Our target was an HTH arsR-type domain-containing protein from the Terrabacteria group: MDAFAALGEPRRREILRLVSAAELSVGEIARRFEVTRPAISQHLRVLKEAGLVTERRNGTKRLYRARPETIAELRAYLEAFWDDSLRSLKGAAEQEEQQRRTRHGRRHESH

We started from this 81-residue minibinder: MNEKQLKKLEKMLKKVDKKYKKSSKELDKVFKKLKKKEKEGGDDEEIKKLNAKIFELLFKVIDYKKELNIIIALIKKQAKQ

The site was mostly helical. The binder's two helices covered a hydrophobic surface including the target's Phe4, Leu7, Leu16, Leu78, Trp82 and Leu89, and formed salt bridges with its Arg13, Arg17 and Arg75. All structures here were computer models, and binding effects were predicted from them rather than measured.

Each variant was made from the best design so far, the parent. Mutated residues always belonged to the binder, and the residues they touched to the target.

We began with glutamate in place of Phe59, whose ring lay against Leu7, Arg13, Leu16 and Arg17. So, this variant versus the parent: predicted binding was far weaker. No reliable bound arrangement emerged. Despite the nearby arginines, a carboxylate probably could not replace a ring among leucines.

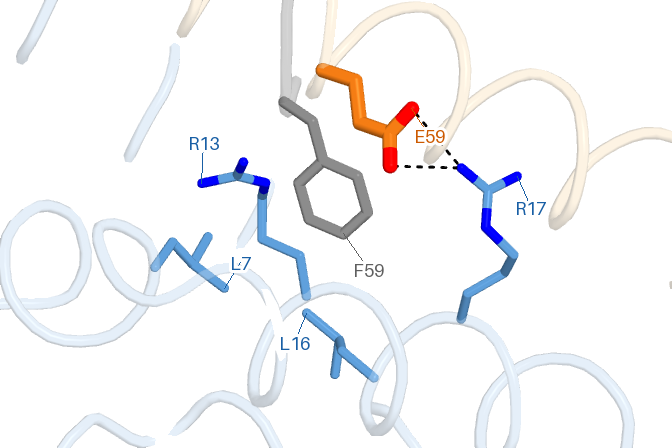
Glutamate (orange) in place of Phe59 (gray), with the target's Leu7, Arg13, Leu16 and Arg17 in blue. Only one of the repeated predictions is pictured each time, with dashes for its possible hydrogen bonds; the text counts only contacts that most of the models share.

Next came alanine in place of Asp17, which hydrogen-bonded to Trp82, and aspartate in place of Asn51, which grazed Ser20 and Pro68. The predicted effect on binding was strongly unfavorable. Ala17 touched Trp82 without the hydrogen bond, Asp51 found no lasting partner, and the binder shifted, losing its salt bridge to the target's Arg17. Either mutation could have been responsible.

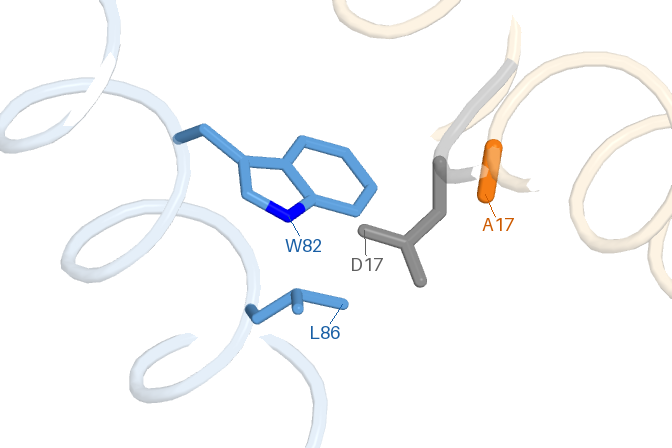
Alanine in place of Asp17, with the target's Trp82 and Leu86.

Then came leucine in place of Ala79, which had no consistent contact. Think of this as a predicted upgrade to binding, and it became the parent. Leu79 reached Ala93 and Glu96, so the longer side chain probably extended the packed surface.

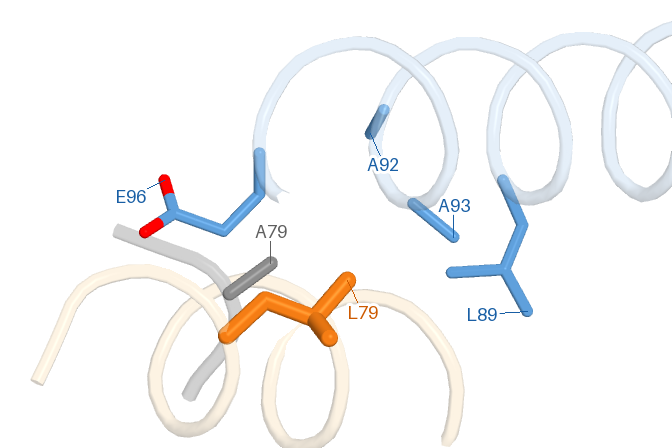
Leucine in place of Ala79, the old binder overlaid on the new pose, with the target's Ala93 and Glu96.

Threonine in place of Asn51, at the fringe of Ser20 and Pro68, came with serine in place of Leu79, which rested on Ala93 and Glu96. Against the parent, modelled binding was about the same. Thr51 settled onto Ser20 and Pro68, while Ser79 only brushed Glu96. A gain may have offset a loss, and the parent stayed.

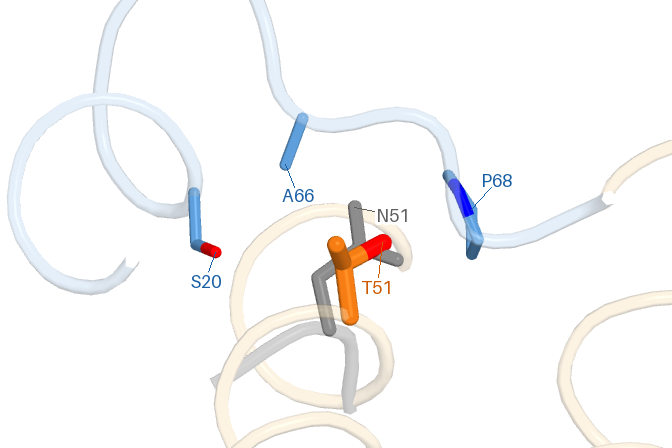
Threonine in place of Asn51, with the target's Ser20 and Pro68.

Another variant put alanine in place of the lightly engaged Asn51 and leucine in place of Lys65, which lay along Phe4, Leu78 and Phe81. The computed effect on binding was roughly nil, and neither was kept. Ala51 touched Pro68 and Leu65 added Trp82, but the binder's Tyr20 lost its hydrogen bond to the target's backbone, perhaps evening things out.

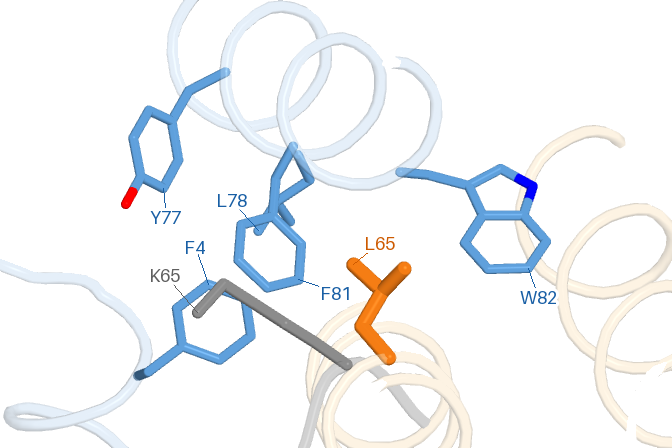
Leucine in place of Lys65, with the target's Phe4, Leu78, Phe81 and Trp82.

We turned to the salt bridges, with glutamate in place of Asp28, the partner of Arg75, and aspartate in place of Glu56, the partner of Arg17. Think of the pair as neutral for predicted binding, leaving the parent unchanged. Asp56 kept its bridge, while Glu28 merely leaned on Arg75, suggesting some tolerance there.

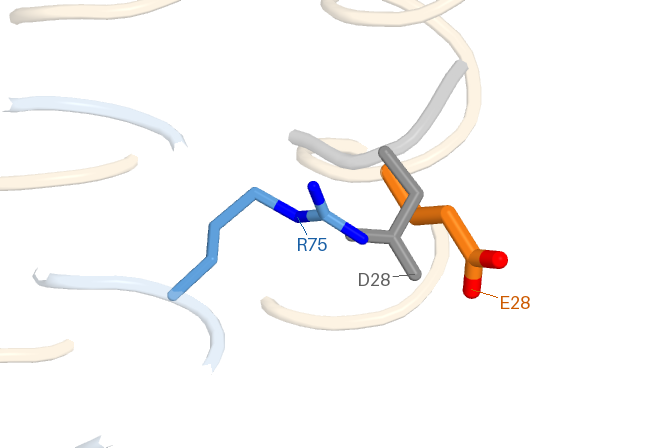
Glutamate in place of Asp28, with the target's Arg75.

What about lysine in place of Leu68, which sat against Phe81 and Trp82? Compared with the parent, this variant was predicted to bind far more weakly. Lys68 retained only Trp82. Burying a charge in this aromatic patch was probably costly.

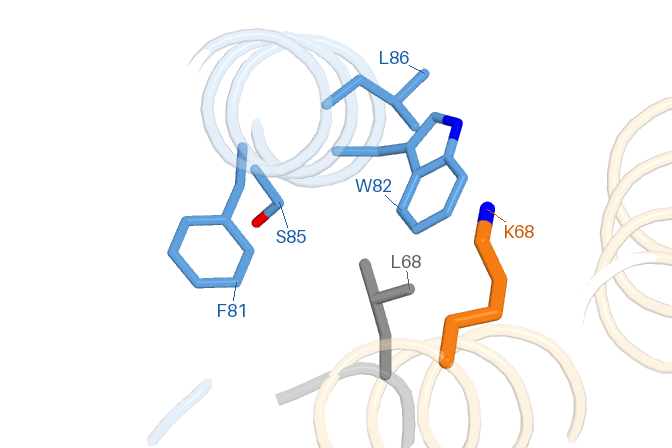
Lysine in place of Leu68, with the target's Phe81 and Trp82.

Methionine in place of Ile62, which touched Phe4 and Leu7, accompanied phenylalanine in place of Leu68, beside Phe81 and Trp82. The modelled effect on binding was unfavorable. Met62 kept the same partners and Phe68 added Ser85 and Leu86, but the binder's Tyr64 lost the target's Trp82. Extra bulk may have disturbed neighboring packing.

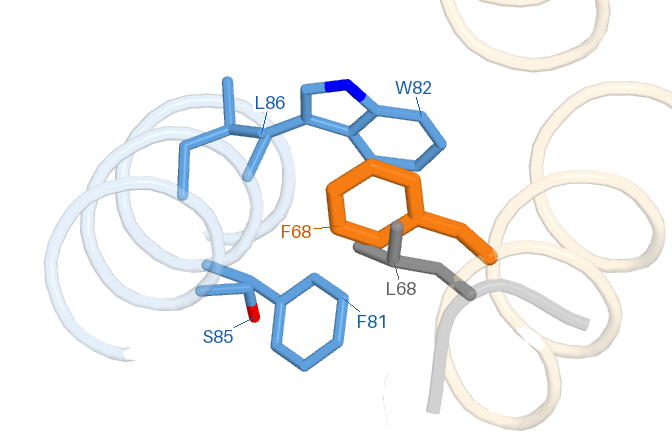
Phenylalanine in place of Leu68, with the target's Phe81, Trp82, Ser85 and Leu86.

Next were phenylalanine in place of Tyr20, which touched Trp82 and hydrogen-bonded to the Leu78 backbone, and tyrosine in place of Phe55, which contacted Leu16, Ser20, Ala66 and Pro68. This was an upgrade to predicted binding, and both passed into the new parent. Phe20 lay against Leu78, Glu79 and Trp82, and Tyr55 against Leu16, Ser20 and Ile71. The binder's Asn51 gained a hydrogen bond to Ser20, although its Glu56 lost the bridge to Arg17. The rings may have fitted better, but neither could be credited alone.

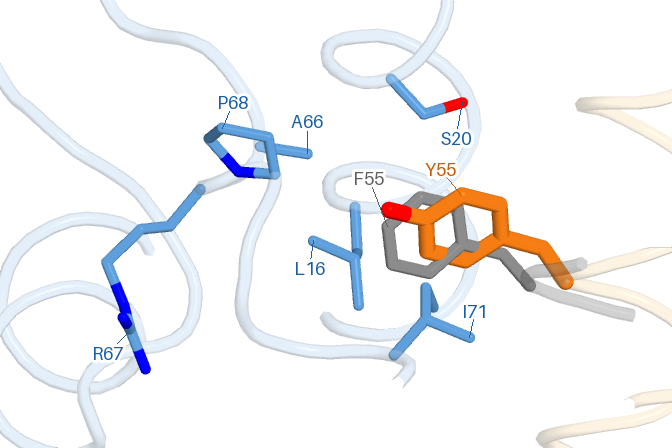
Tyrosine in place of Phe55, with the target's Leu16, Ser20 and Ile71.

On that parent came aspartate in place of Glu56, now just skimming Arg17, and leucine in place of Lys65, still against Phe4, Leu78 and Phe81. So, variant versus parent: computed binding was weaker. Asp56 restored the salt bridge and Leu65 added Trp82, but the binder's Phe20 lost the target's Leu78, which may have mattered more.

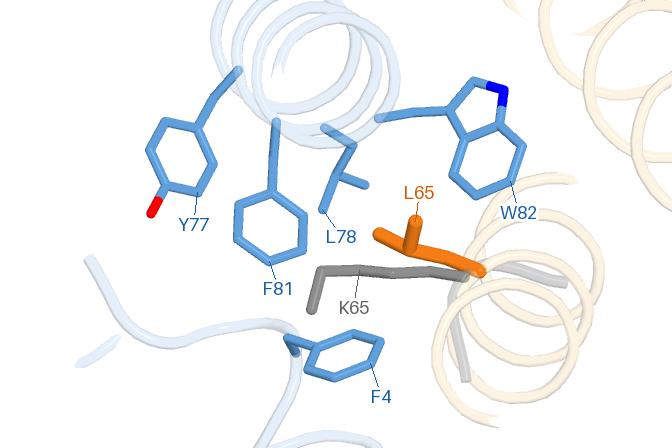
Leucine in place of Lys65, with the target's Phe4, Leu78, Phe81 and Trp82.

Leucine in place of Lys65 was then tried alone, starting from those same contacts. Its predicted effect on binding was unfavorable. Leu65 touched Phe4, Phe81 and Trp82, but neither it nor the binder's Phe20 held Leu78. Lysine's flexible stem perhaps fitted better here, while the earlier neutral result could have depended on Ala51 or the older parent.

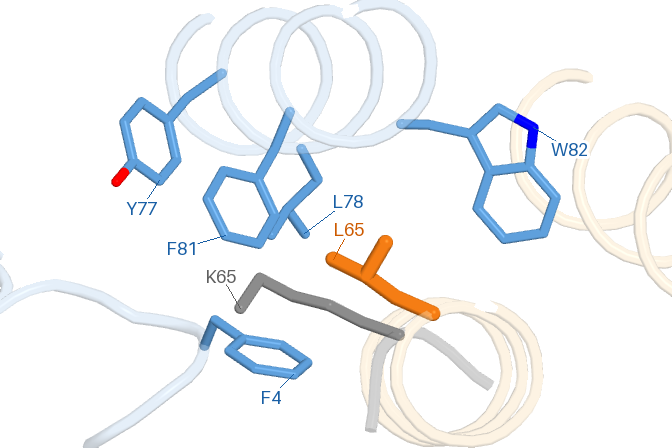
Leucine in place of Lys65, near the target's Phe4, Tyr77, Leu78, Phe81 and Trp82.

Lysine in place of Ser24, which hydrogen-bonded to Glu79, was paired with methionine in place of Ile62, over Phe4 and Leu7. Think of this as a large downgrade to modelled binding. Lys24 formed a salt bridge with Glu79 and Met62 added Leu78, yet the binder's Val16 and Asp17 lost their packing and hydrogen bond, respectively, with Trp82. Those losses possibly outweighed the gains.

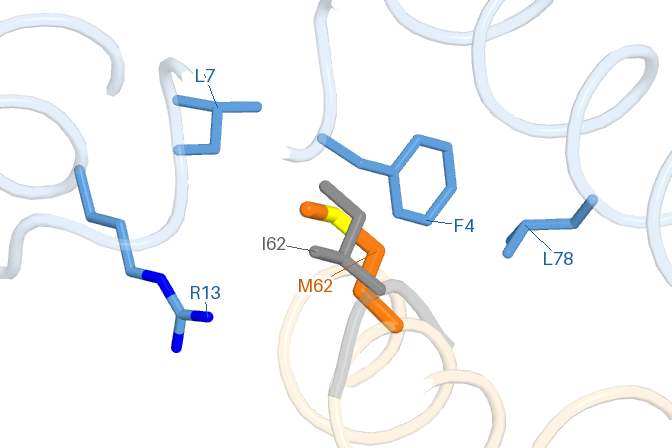
Methionine in place of Ile62, with the target's Phe4, Leu7 and Leu78.

Then we had glycine in place of Leu27, which rested on Arg75, and aspartate in place of Asn69, which grazed Phe81. Relative to the parent, expected binding was far weaker. Gly27 scarcely reached Arg75, and Asp69 had no stable partner. Glycine may also have loosened the helix, though its share was not isolated.

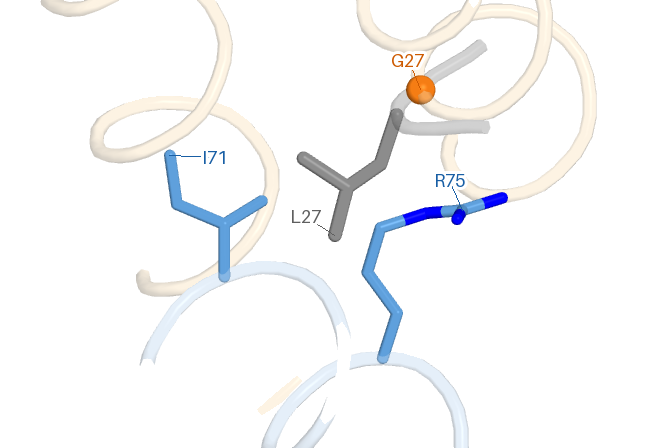
Glycine in place of Leu27, with the target's Ile71 and Arg75.

Lysine in place of Leu27, against Arg75, came with glycine in place of Leu79, which touched Ala93 and Glu96 and hydrogen-bonded through its backbone to Arg100. The computed effect on binding was very unfavorable. The binder sat differently, with Lys27 on Trp82 and Gly79 brushing Gln99. Repulsion from Arg75 and lost leucine packing were both plausible causes.

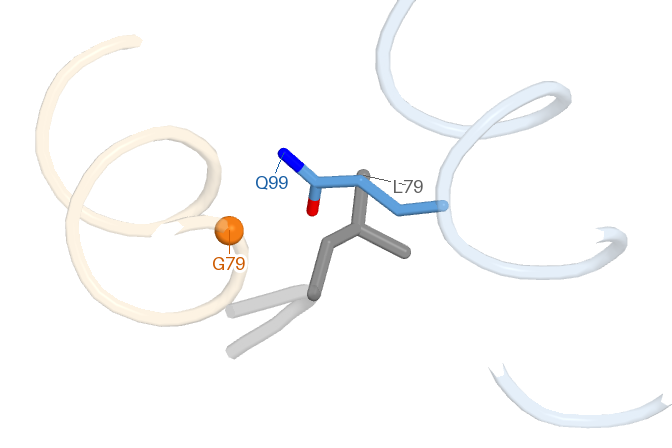
Glycine in place of Leu79, the old binder overlaid on the new pose, with the target's Gln99.

Next came glutamine in place of Asp17, the hydrogen-bond partner of Trp82, and methionine in place of Phe59, amid Leu7, Arg13, Leu16 and Arg17. Call this a steep downgrade to predicted binding. The binder could not be placed with confidence, so contacts offered no explanation. Methionine may have been a poor substitute for the flat ring, or glutamine may have disrupted the hydrogen bond.

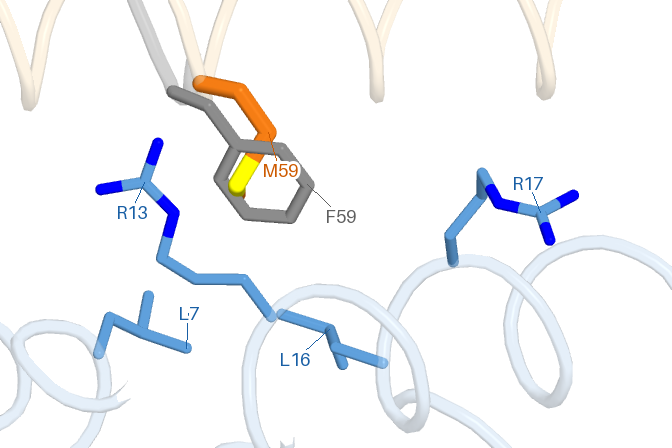
Methionine in place of Phe59, with the target's Leu7, Arg13, Leu16 and Arg17.

Glutamine in place of Leu27, on Arg75, was combined with methionine in place of Asn69, at the edge of Phe81. So, this pair versus the parent: predicted binding was about equal, and the parent stayed. Gln27 still lay against Arg75, and Met69 engaged Phe81. An uncharged side chain of similar reach apparently sufficed at position 27.

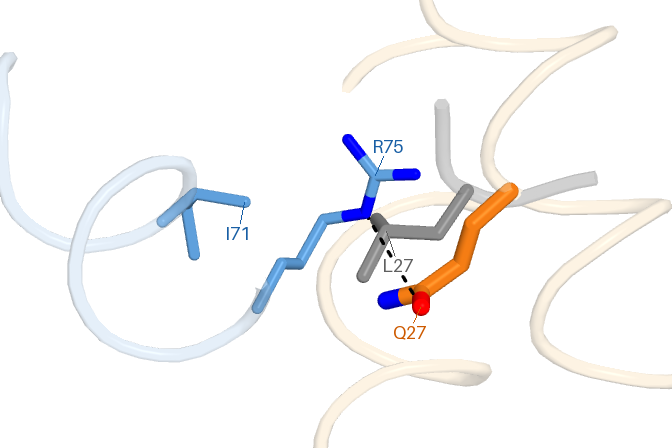
Glutamine in place of Leu27, with the target's Ile71 and Arg75.

Tyrosine in place of Glu56, which hardly met Arg17, joined lysine in place of Leu68, which contacted Trp82. The modelled effect on binding was strongly unfavorable. Tyr56 made no lasting contact, while Lys68 touched Trp82 and Leu86 and hydrogen-bonded to the Trp82 backbone. Given its earlier result alone, the lysine's charge was the likelier cause.

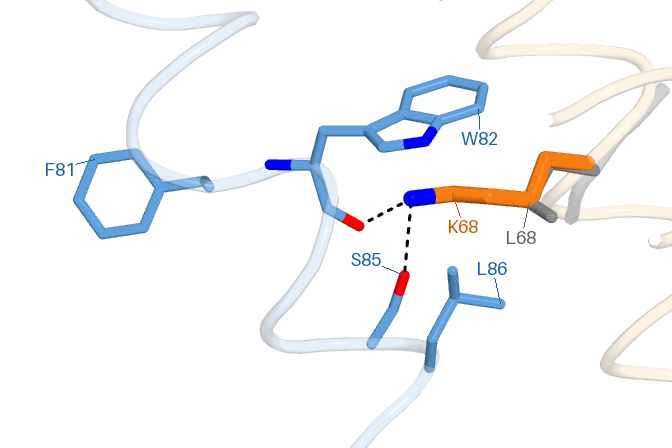
Lysine in place of Leu68, with the target's Trp82 and Leu86.

Proline in place of Phe20, which covered Leu78, Glu79 and Trp82, came with tryptophan in place of Tyr55, against Leu16, Ser20 and Ile71. Think of this as a large predicted downgrade to binding. Trp55 added Leu74 and a hydrogen bond to Ser20, but Pro20 held on to nothing. Proline probably distorted the helix as well as removing a ring, so tryptophan's own effect remained unknown.

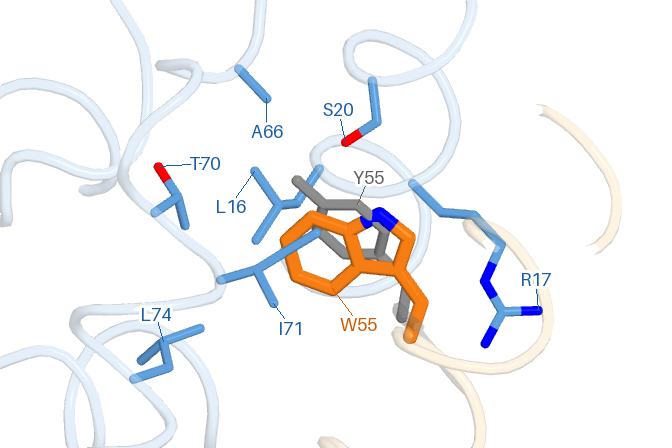
Tryptophan in place of Tyr55, with the target's Leu16, Ser20, Ile71 and Leu74.

The best design overall carried leucine in place of Ala79, phenylalanine in place of Tyr20 and tyrosine in place of Phe55. Its interface was modelled with confidence, and its predicted binding was far better than the starting design's: MNEKQLKKLEKMLKKVDKKFKKSSKELDKVFKKLKKKEKEGGDDEEIKKLNAKIYELLFKVIDYKKELNIIIALIKKQLKQ

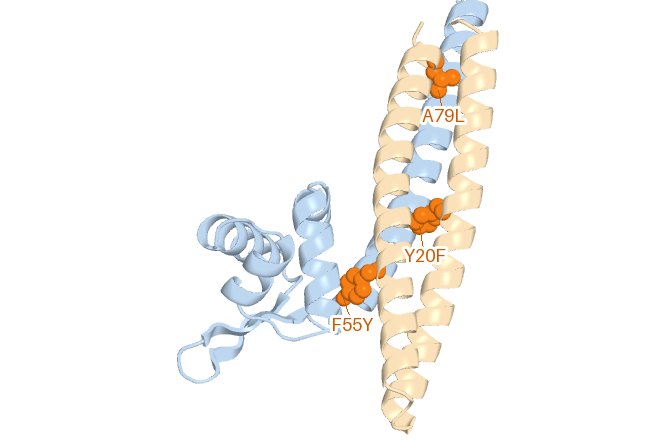
The final complex, with the target pale blue, the binder pale orange and the mutated side chains as orange spheres.

So what did this target want? The predictions favored a hydrophobic binder face, with Phe59 against the target's Leu7 and Leu16, Ile62 over its Phe4, Leu68 on its Trp82, and Leu79 extending the packing to its Ala93 and Glu96. They favored the binder's Phe20 and Tyr55 as a pair, flexible Lys65 in that setting, and an uncharged side chain at position 27 long enough to reach the target's Arg75. They also leaned toward keeping the hydrogen bonds of the binder's Asp17 and Ser24, although these residues, like Ile62, were never changed alone.

The predictions argued most directly against glutamate at binder position 59 and lysine at 68, both charges in hydrophobic patches. Paired mutations also cautioned against extra bulk at 68 and against glycine or proline in the helices. An added contact or salt bridge was often no advantage when existing packing gave way.